Q: An arginine on one of the target's helices faces the first helix of a minibinder, next to a patch of leucines. The target is a type II toxin-antitoxin system VapC family toxin from Conexibacter.

Target: MVVDSSALLAIVSDEPEARQFSGALLRATDPLLSNVAFVECAQALVDRFGAVGATQLDHLVHALGLRRVPVDDALASAAADCCRSFGSGPAPAWLDAGGWISCALAHTLDRPLLFKGGDFLRTDVAVAC

Starting binder: MSEKEKKKEKFKRRIENAVDIYREYGNKDFFLFLLENAAGTMKIPDELLDEMIDILEEAKKEI

In silico complex, binder last:
């Protein structure tokens, strides 16, 4: 399972999907978080809670056993390919860089993605929930 | 209901949900994360600490 920042932020913000996403992650084996998705979470938590938000993120990553994945040239190229394939045309997906990297990581590893948001459904990603 | 009462009620529900998740999955570190996140600070104000204690004491009676 790959987890996008949108799913983690749903947990942090206690959104309606938080219980479902928590359960999926607590059952998961070797859940993956891209380093860009990690930075997106850090920005949101620091914006909301100040400096202690970064500490909360470290605790979340540890508690869920999230393995951070660096964005190397191959993953960045795969994300650019996803954007080319799904980010234009008659029904484009409107994702940010973190969303494209999450999709590319899931696709490259043939693993489902845990996410929130309808734009991910305009890609070929396998859905974890 | 005042804004203070709304915040207190939301906090109680978040603590109760954290307890329910712990009972289901047994993950101590995630439970501690949920408590920290609900409190919103590294230093818990006395009023919020009292609410956490009340909820945990009620949960303990079921054991």
């Amino acid at each position: 399972m790959v987890v996008d920042s949108s799913a983690l932020l749903a947990i942090v913000s206690d959104e309606p999907e938080a219980r479902q996403f928590s359960g999926a992650l607590l059952r998961a084996t070797d859940p993956l978080l891209s380093n860009v998705a990690f930075v997106e979470c850090a920005q949101a938590l620091v914006d909301r809670f100040g400096a202690v938000g970064a500490t909360q993120l470290d605790h979340l990553v540890h508690a869920l056993g999230l393995r951070r994945v660096p964005v190397d040239d191959a993953l960045a190229s795969a994300a650019a390919d996803c954007c080319r394939s799904f980010g234009s045309g008659p029904a484009p997906a409107w994702l940010d860089a973190g969303g494209w990297i999450s999709c590319a990581l899931a696709h490259t590893l043939d693993r489902p993605l845990l996410f929130k948001g309808g734009d991910f459904l305009r890609t070929d990603v396998a859905v974890a929930c | 209901m005042s804004e203070k009462e709304k915040k207190k009620e939301k906090f109680k529900r978040r603590i109760e949900n954290a307890v329910d998740i712990y009972r289901e999955y047994g993950n101590k570190d995630f439970f501690l994360f949920l408590l920290e996140n609900a409190a919103g600070t590294m230093k818990i104000p006395d009023e919020l600490l009292d609410e956490m204690i009340d909820i945990l004491e009620e949960a303990k009676k079921e054991i």

How do they fit together?

A: Every structure and outcome here is a model's prediction, plausible but untested by experiment. The binder's first helix runs past that arginine, R19, while its second covers target L26, L60 and L64. Edits always refer to the binder, and each is compared with the working design, initially the starting sequence.

Q: What does E24L do?

A: It is predicted to impair binding severely. E24, in the first helix, forms a salt bridge with target R19. Leucine has no charge to offer, which may explain why the model finds no reliable placement for the binder.

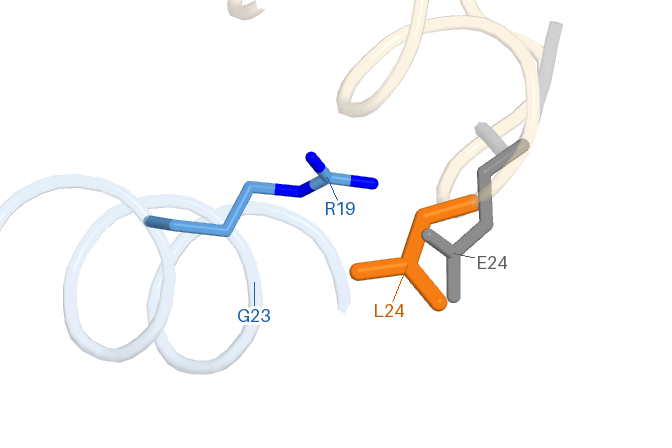
E24L laid onto the earlier pose near target R19 and G23, with the old side chain gray, the new one orange and target residues blue. The close-ups each come from a single predicted structure, whose polar contacts are dashed; some don't hold up in repeat predictions, and the text doesn't count them.

Q: And R14K/E24I/D29E?

A: The calculation strongly disfavors it. Originally R14, in the first helix, rests against target D14, and D29, in the second, hydrogen-bonds to target H62. The new binding mode is uncertain. Two edits preserve charge, so the lost acid at 24 is the natural suspect, though it is not isolated here.

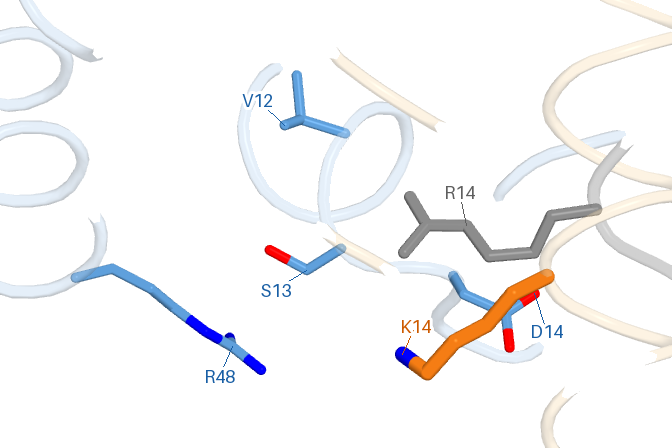
R14K near target V12, S13, D14 and R48.

Q: How about E24M?

A: This underperforms badly in silico, with no dependable pose. Methionine is flexible and unbranched, but it cannot pair with target R19 any more than leucine can. The position appears to need charge more than reach.

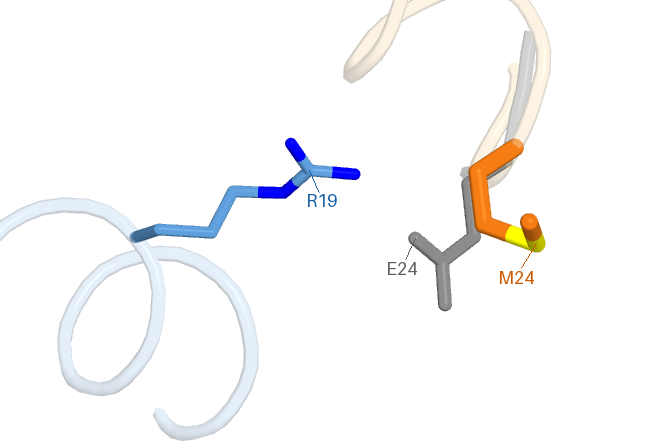
E24M laid onto the earlier pose beside target R19.

Q: What happens with F33K?

A: It is predicted to destabilize the complex greatly. F33, in the second helix, lies against target Q56 and L60. Lysine would replace a broad nonpolar ring with a charge that prefers water, a plausible reason the binder no longer docks convincingly.

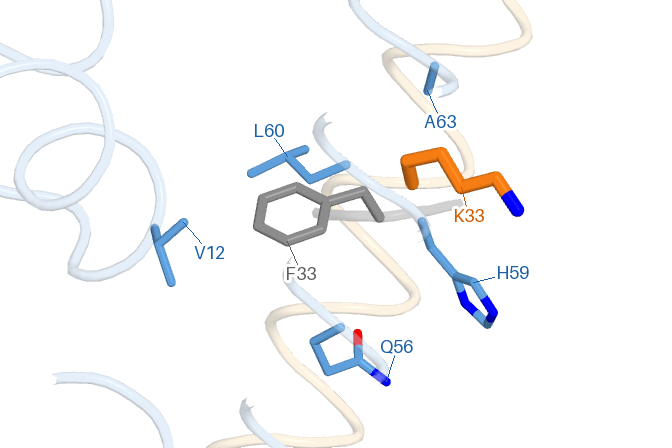
F33K among target V12, Q56, H59, L60 and A63.

Q: And R14A?

A: It is expected to hurt. Alanine is too short to keep arginine's contact with target D14. Binder D20 gains a salt bridge to target R19, but binder I21 loses its packing on that arginine and binder E36 its packing on target Q56.

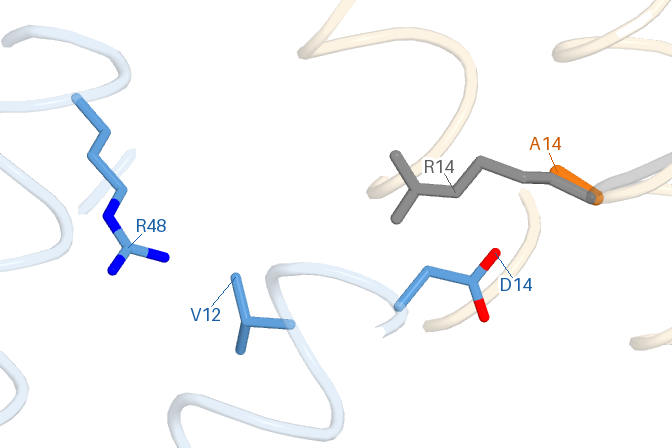
R14A near target V12, D14 and R48.

Q: What about D29P/F30I/E36P?

A: The design underperforms by a wide margin. All three sit in the second helix, where D29 hydrogen-bonds to target H62, E36 to target H59, and F30 nestles among target I11, S22, L26, L60, A63 and L64. No clear pose emerges. Prolines may disrupt the helix, and isoleucine may fill that hollow poorly.

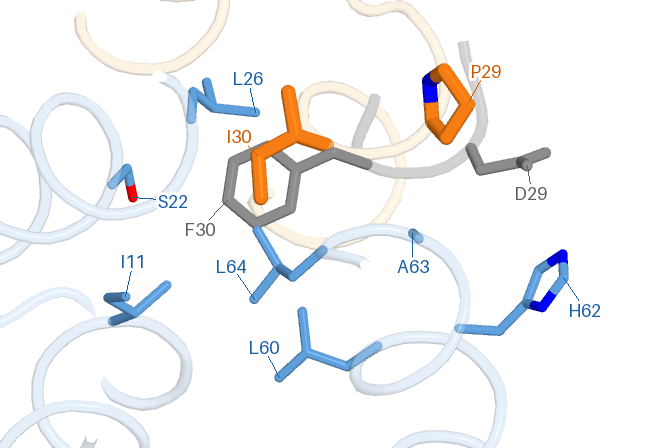
F30I and D29P with target I11, S22, L26, L60, H62, A63 and L64.

Q: How does F30K/N37D/G40N fare?

A: A large loss of binding is predicted, and the placement becomes unreliable. Further along the second helix, N37 touches target V12 and hydrogen-bonds to target Q56, while G40 grazes target F49. Burying lysine among leucines looks costly, although the other edits could contribute.

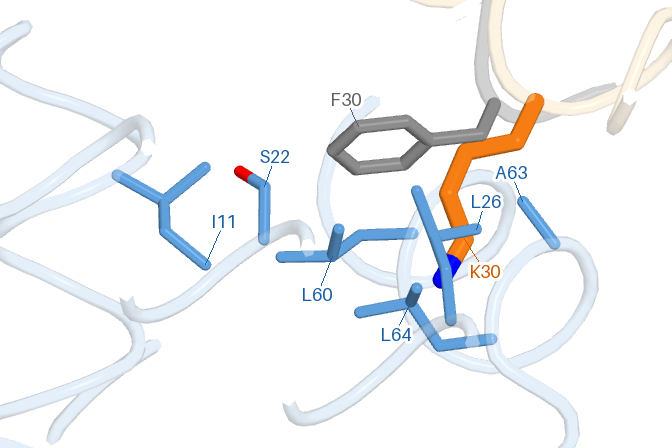
F30K laid onto the earlier pose among target I11, S22, L26, L60, A63 and L64.

Q: And F30L alone?

A: It is heavily disfavored by the calculation. Leucine retains target L26 and L64 but loses I11, S22, L60 and A63. New first-helix contacts with target S13, D14 and R19 do not compensate. Being hydrophobic seems insufficient here, as the hollow apparently needs the ring's size and shape.

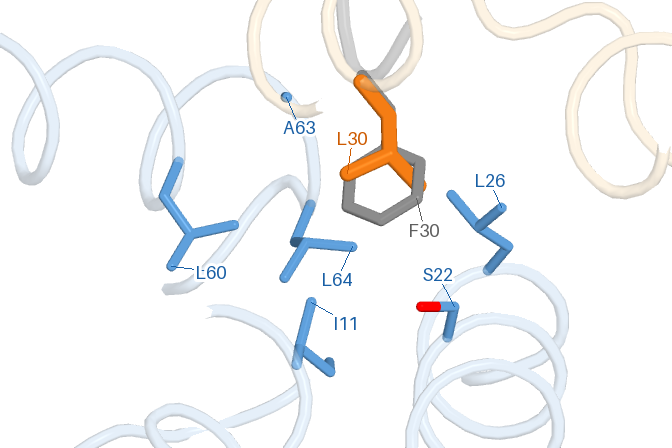
F30L among target I11, S22, L26, L60, A63 and L64.

Q: What comes of R14A/F30M/M42I?

A: It underperforms in silico. M30 reaches target L26, L60, A63 and L64 but misses I11 and S22, and A14 only brushes target D14. Loop position 42 has no lasting target contact either way. Since R14A is unfavorable alone, methionine's own effect is unclear.

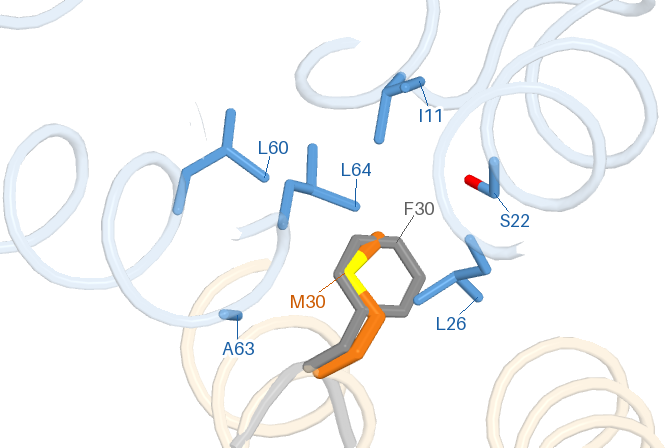
F30M among target I11, S22, L26, L60, A63 and L64.

Q: And N37M?

A: Predicted binding is essentially unchanged. Methionine gives up the hydrogen bond to target Q56 and packs against target V12, F49 and Q56, while binder F30 loses target A63 and binder E36 stops packing on Q56. Gains and losses seem to cancel, and the working design keeps N37.

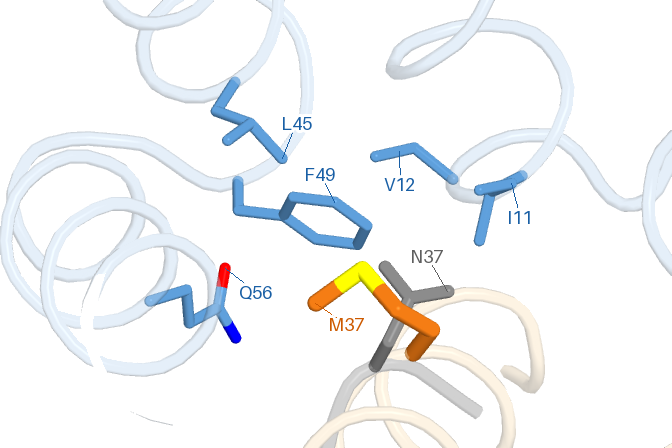
N37M near target I11, V12, L45, F49 and Q56.

Q: What about Y25W/F30Y/F33K?

A: This is expected to hurt a great deal. Y25, in the first helix, lies on target G23, L26 and R27 and hydrogen-bonds to R27. The variant's contacts cannot be trusted. F33K alone has a similar outcome, so little can be inferred about the two aromatic swaps.

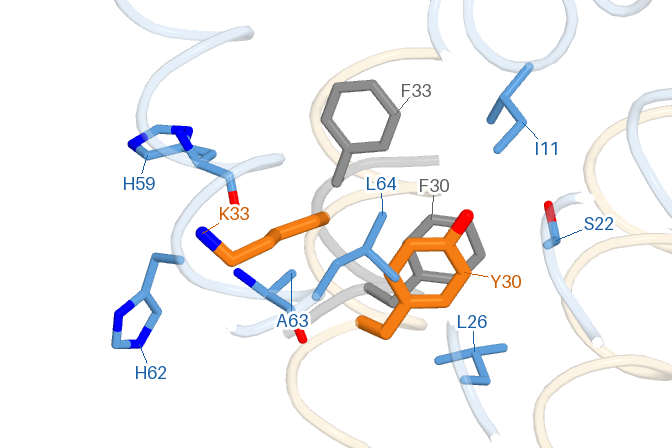
F30Y and F33K laid onto the earlier pose near target I11, S22, L26, H59, H62, A63 and L64.

Q: And N27M/F30V/E36S?

A: The complex is predicted to be much less stable, with no settled arrangement. Binder N27, in the loop between the first two helices, hydrogen-bonds to the backbone of target A63, which methionine's side chain cannot do. Valine probably underfills the hollow, and serine may fall short of target H59. Their shares cannot be separated.

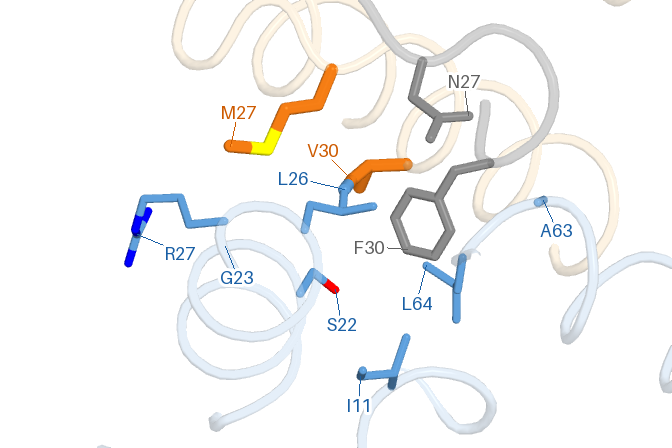
F30V and N27M near target I11, S22, G23, L26, R27, A63 and L64.

Q: What does R14S do?

A: The calculation disfavors it. Serine scarcely reaches target D14, where arginine rests against it. Together with R14A, this suggests that a long, positive side chain suits the acidic loop residue better than a small one, polar or not.

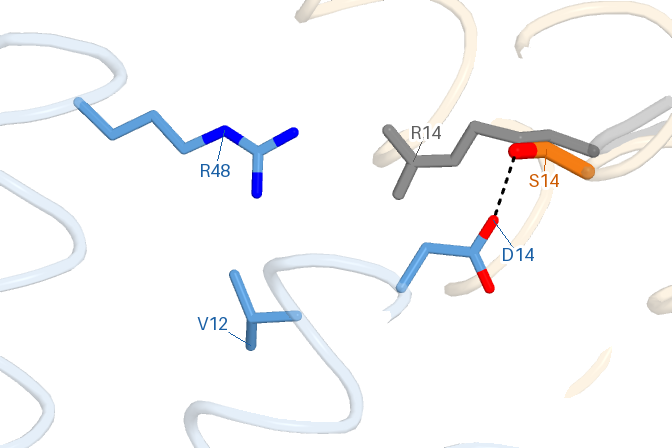
R14S near target V12, D14 and R48.

Q: And N27M/E36N/M42V?

A: It is predicted to impair binding sharply, leaving the pose in doubt. The edits remove the polar group that bonds to target A63 and the charge beside target H59, while M42 has no regular contact to lose. Either polar change could matter, but neither is tested alone.

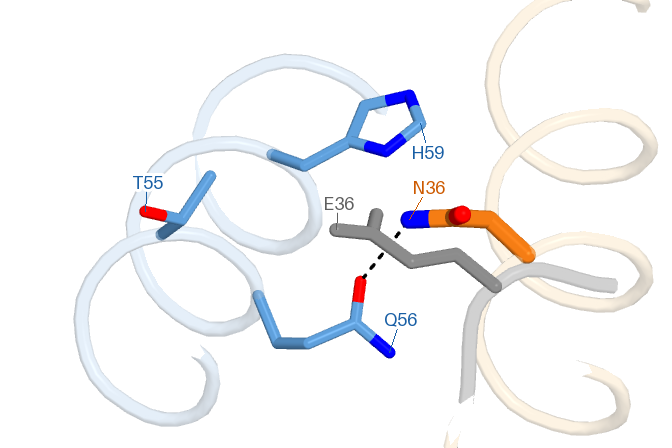
E36N near target T55, Q56 and H59.

Q: How about F30Y/F33V/E36N?

A: It is expected to hurt. Y30 keeps most of the hollow and hydrogen-bonds to target S22, but loses target I11. V33 touches target H59 and L60 instead of Q56 and L60, and N36 drops the hydrogen bond to H59. Binder D20 pairs with target R19, yet the weakened second-helix contacts may outweigh such gains.

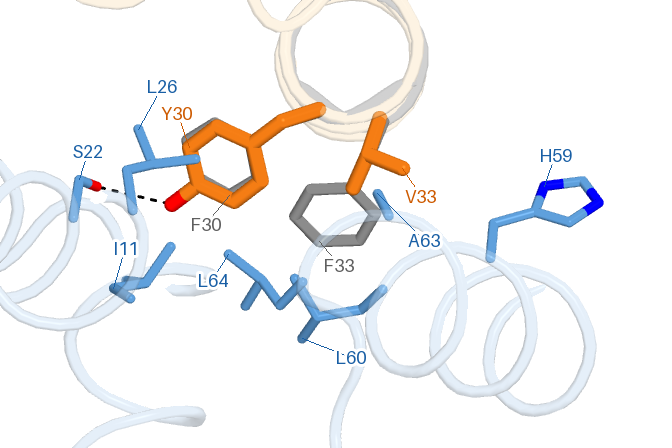
F30Y and F33V near target I11, S22, L26, H59, L60, A63 and L64.

Q: And I21L?

A: It is predicted to improve binding and becomes the working design. I21, in the first helix, packs against target R19, whereas leucine only skims target R19, S22 and L26. Binder D20 gains a salt bridge to R19, and binder E36 stops packing on target Q56. That bridge also appears in unfavorable designs, so the contacts do not fully explain the gain.

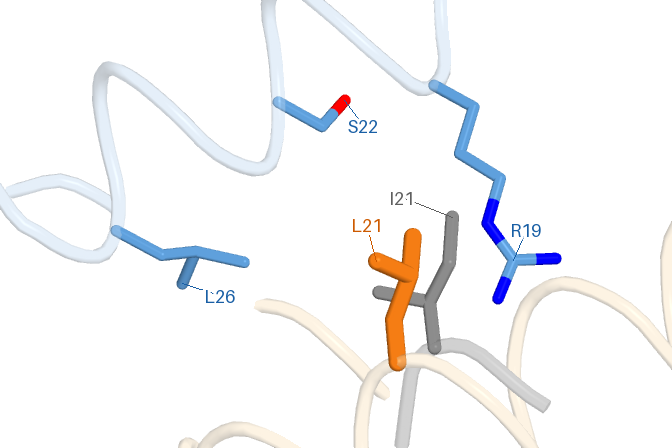
I21L near target R19, S22 and L26.

Q: What about L21I/E36D/E51D?

A: It outperforms the working design in silico and replaces it. The restored I21 packs on target R19 again, and binder E24 forms its salt bridge there, though binder F30 loses target A63. E36 hydrogen-bonds only to target H59, while the shorter D36 bonds to both Q56 and H59 and lies against H59. Position 51, in the third helix, stays clear of the target. A closer polar fit at 36 is a reasonable explanation, but no design isolates it.

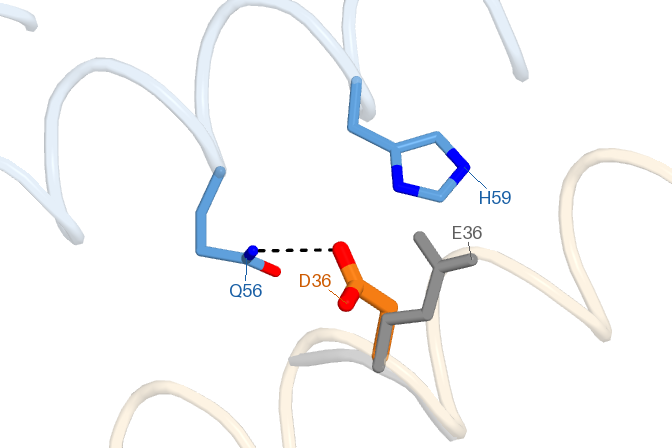
E36D beside target Q56 and H59.

Q: Which design is best overall?

A: That last one, which differs from the start only by E36D/E51D. It is predicted to bind far better than the starting design, with a confidently modelled interface.

Final binder: MSEKEKKKEKFKRRIENAVDIYREYGNKDFFLFLLDNAAGTMKIPDELLDDMIDILEEAKKEI

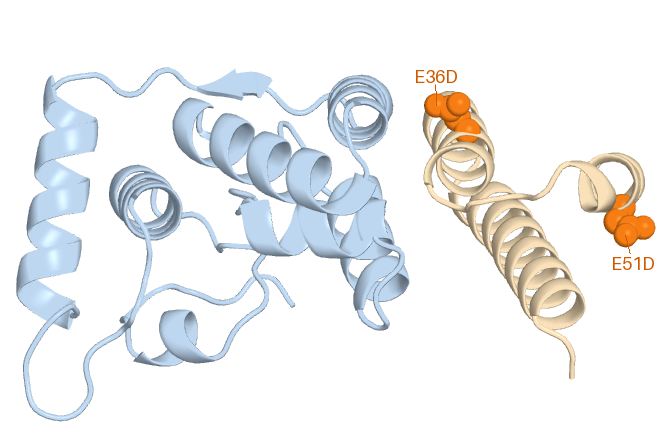
The final complex, with the target pale blue, the binder pale orange and the side chains that differ from the start as orange spheres.

Q: What does this target want from a binder?

A: The predictions favor an aromatic core with well-matched polar residues around it. Binder F30 fills the hollow formed by target S22, L26, L60 and L64, and F33 covers target I11, Q56, H59 and L60. Binder Y25 lies beside them, on target G23, L26 and R27.

Target R19 is best served by an acid at binder position 24, joined in the final model by binder D20, N17 and I21. A long, positive residue at binder 14 suits target D14. Aspartate at binder 36 fits target Q56 and H59, though its benefit is seen only alongside other edits, and position 37 accepts asparagine or methionine.

The calculations argue against nonpolar replacements for E24, small residues at 14, leucine at 30 and lysine at 33. On the weaker evidence of combined edits, they also discourage other nonaromatic residues at 30, methionine at 27 and prolines in the second helix.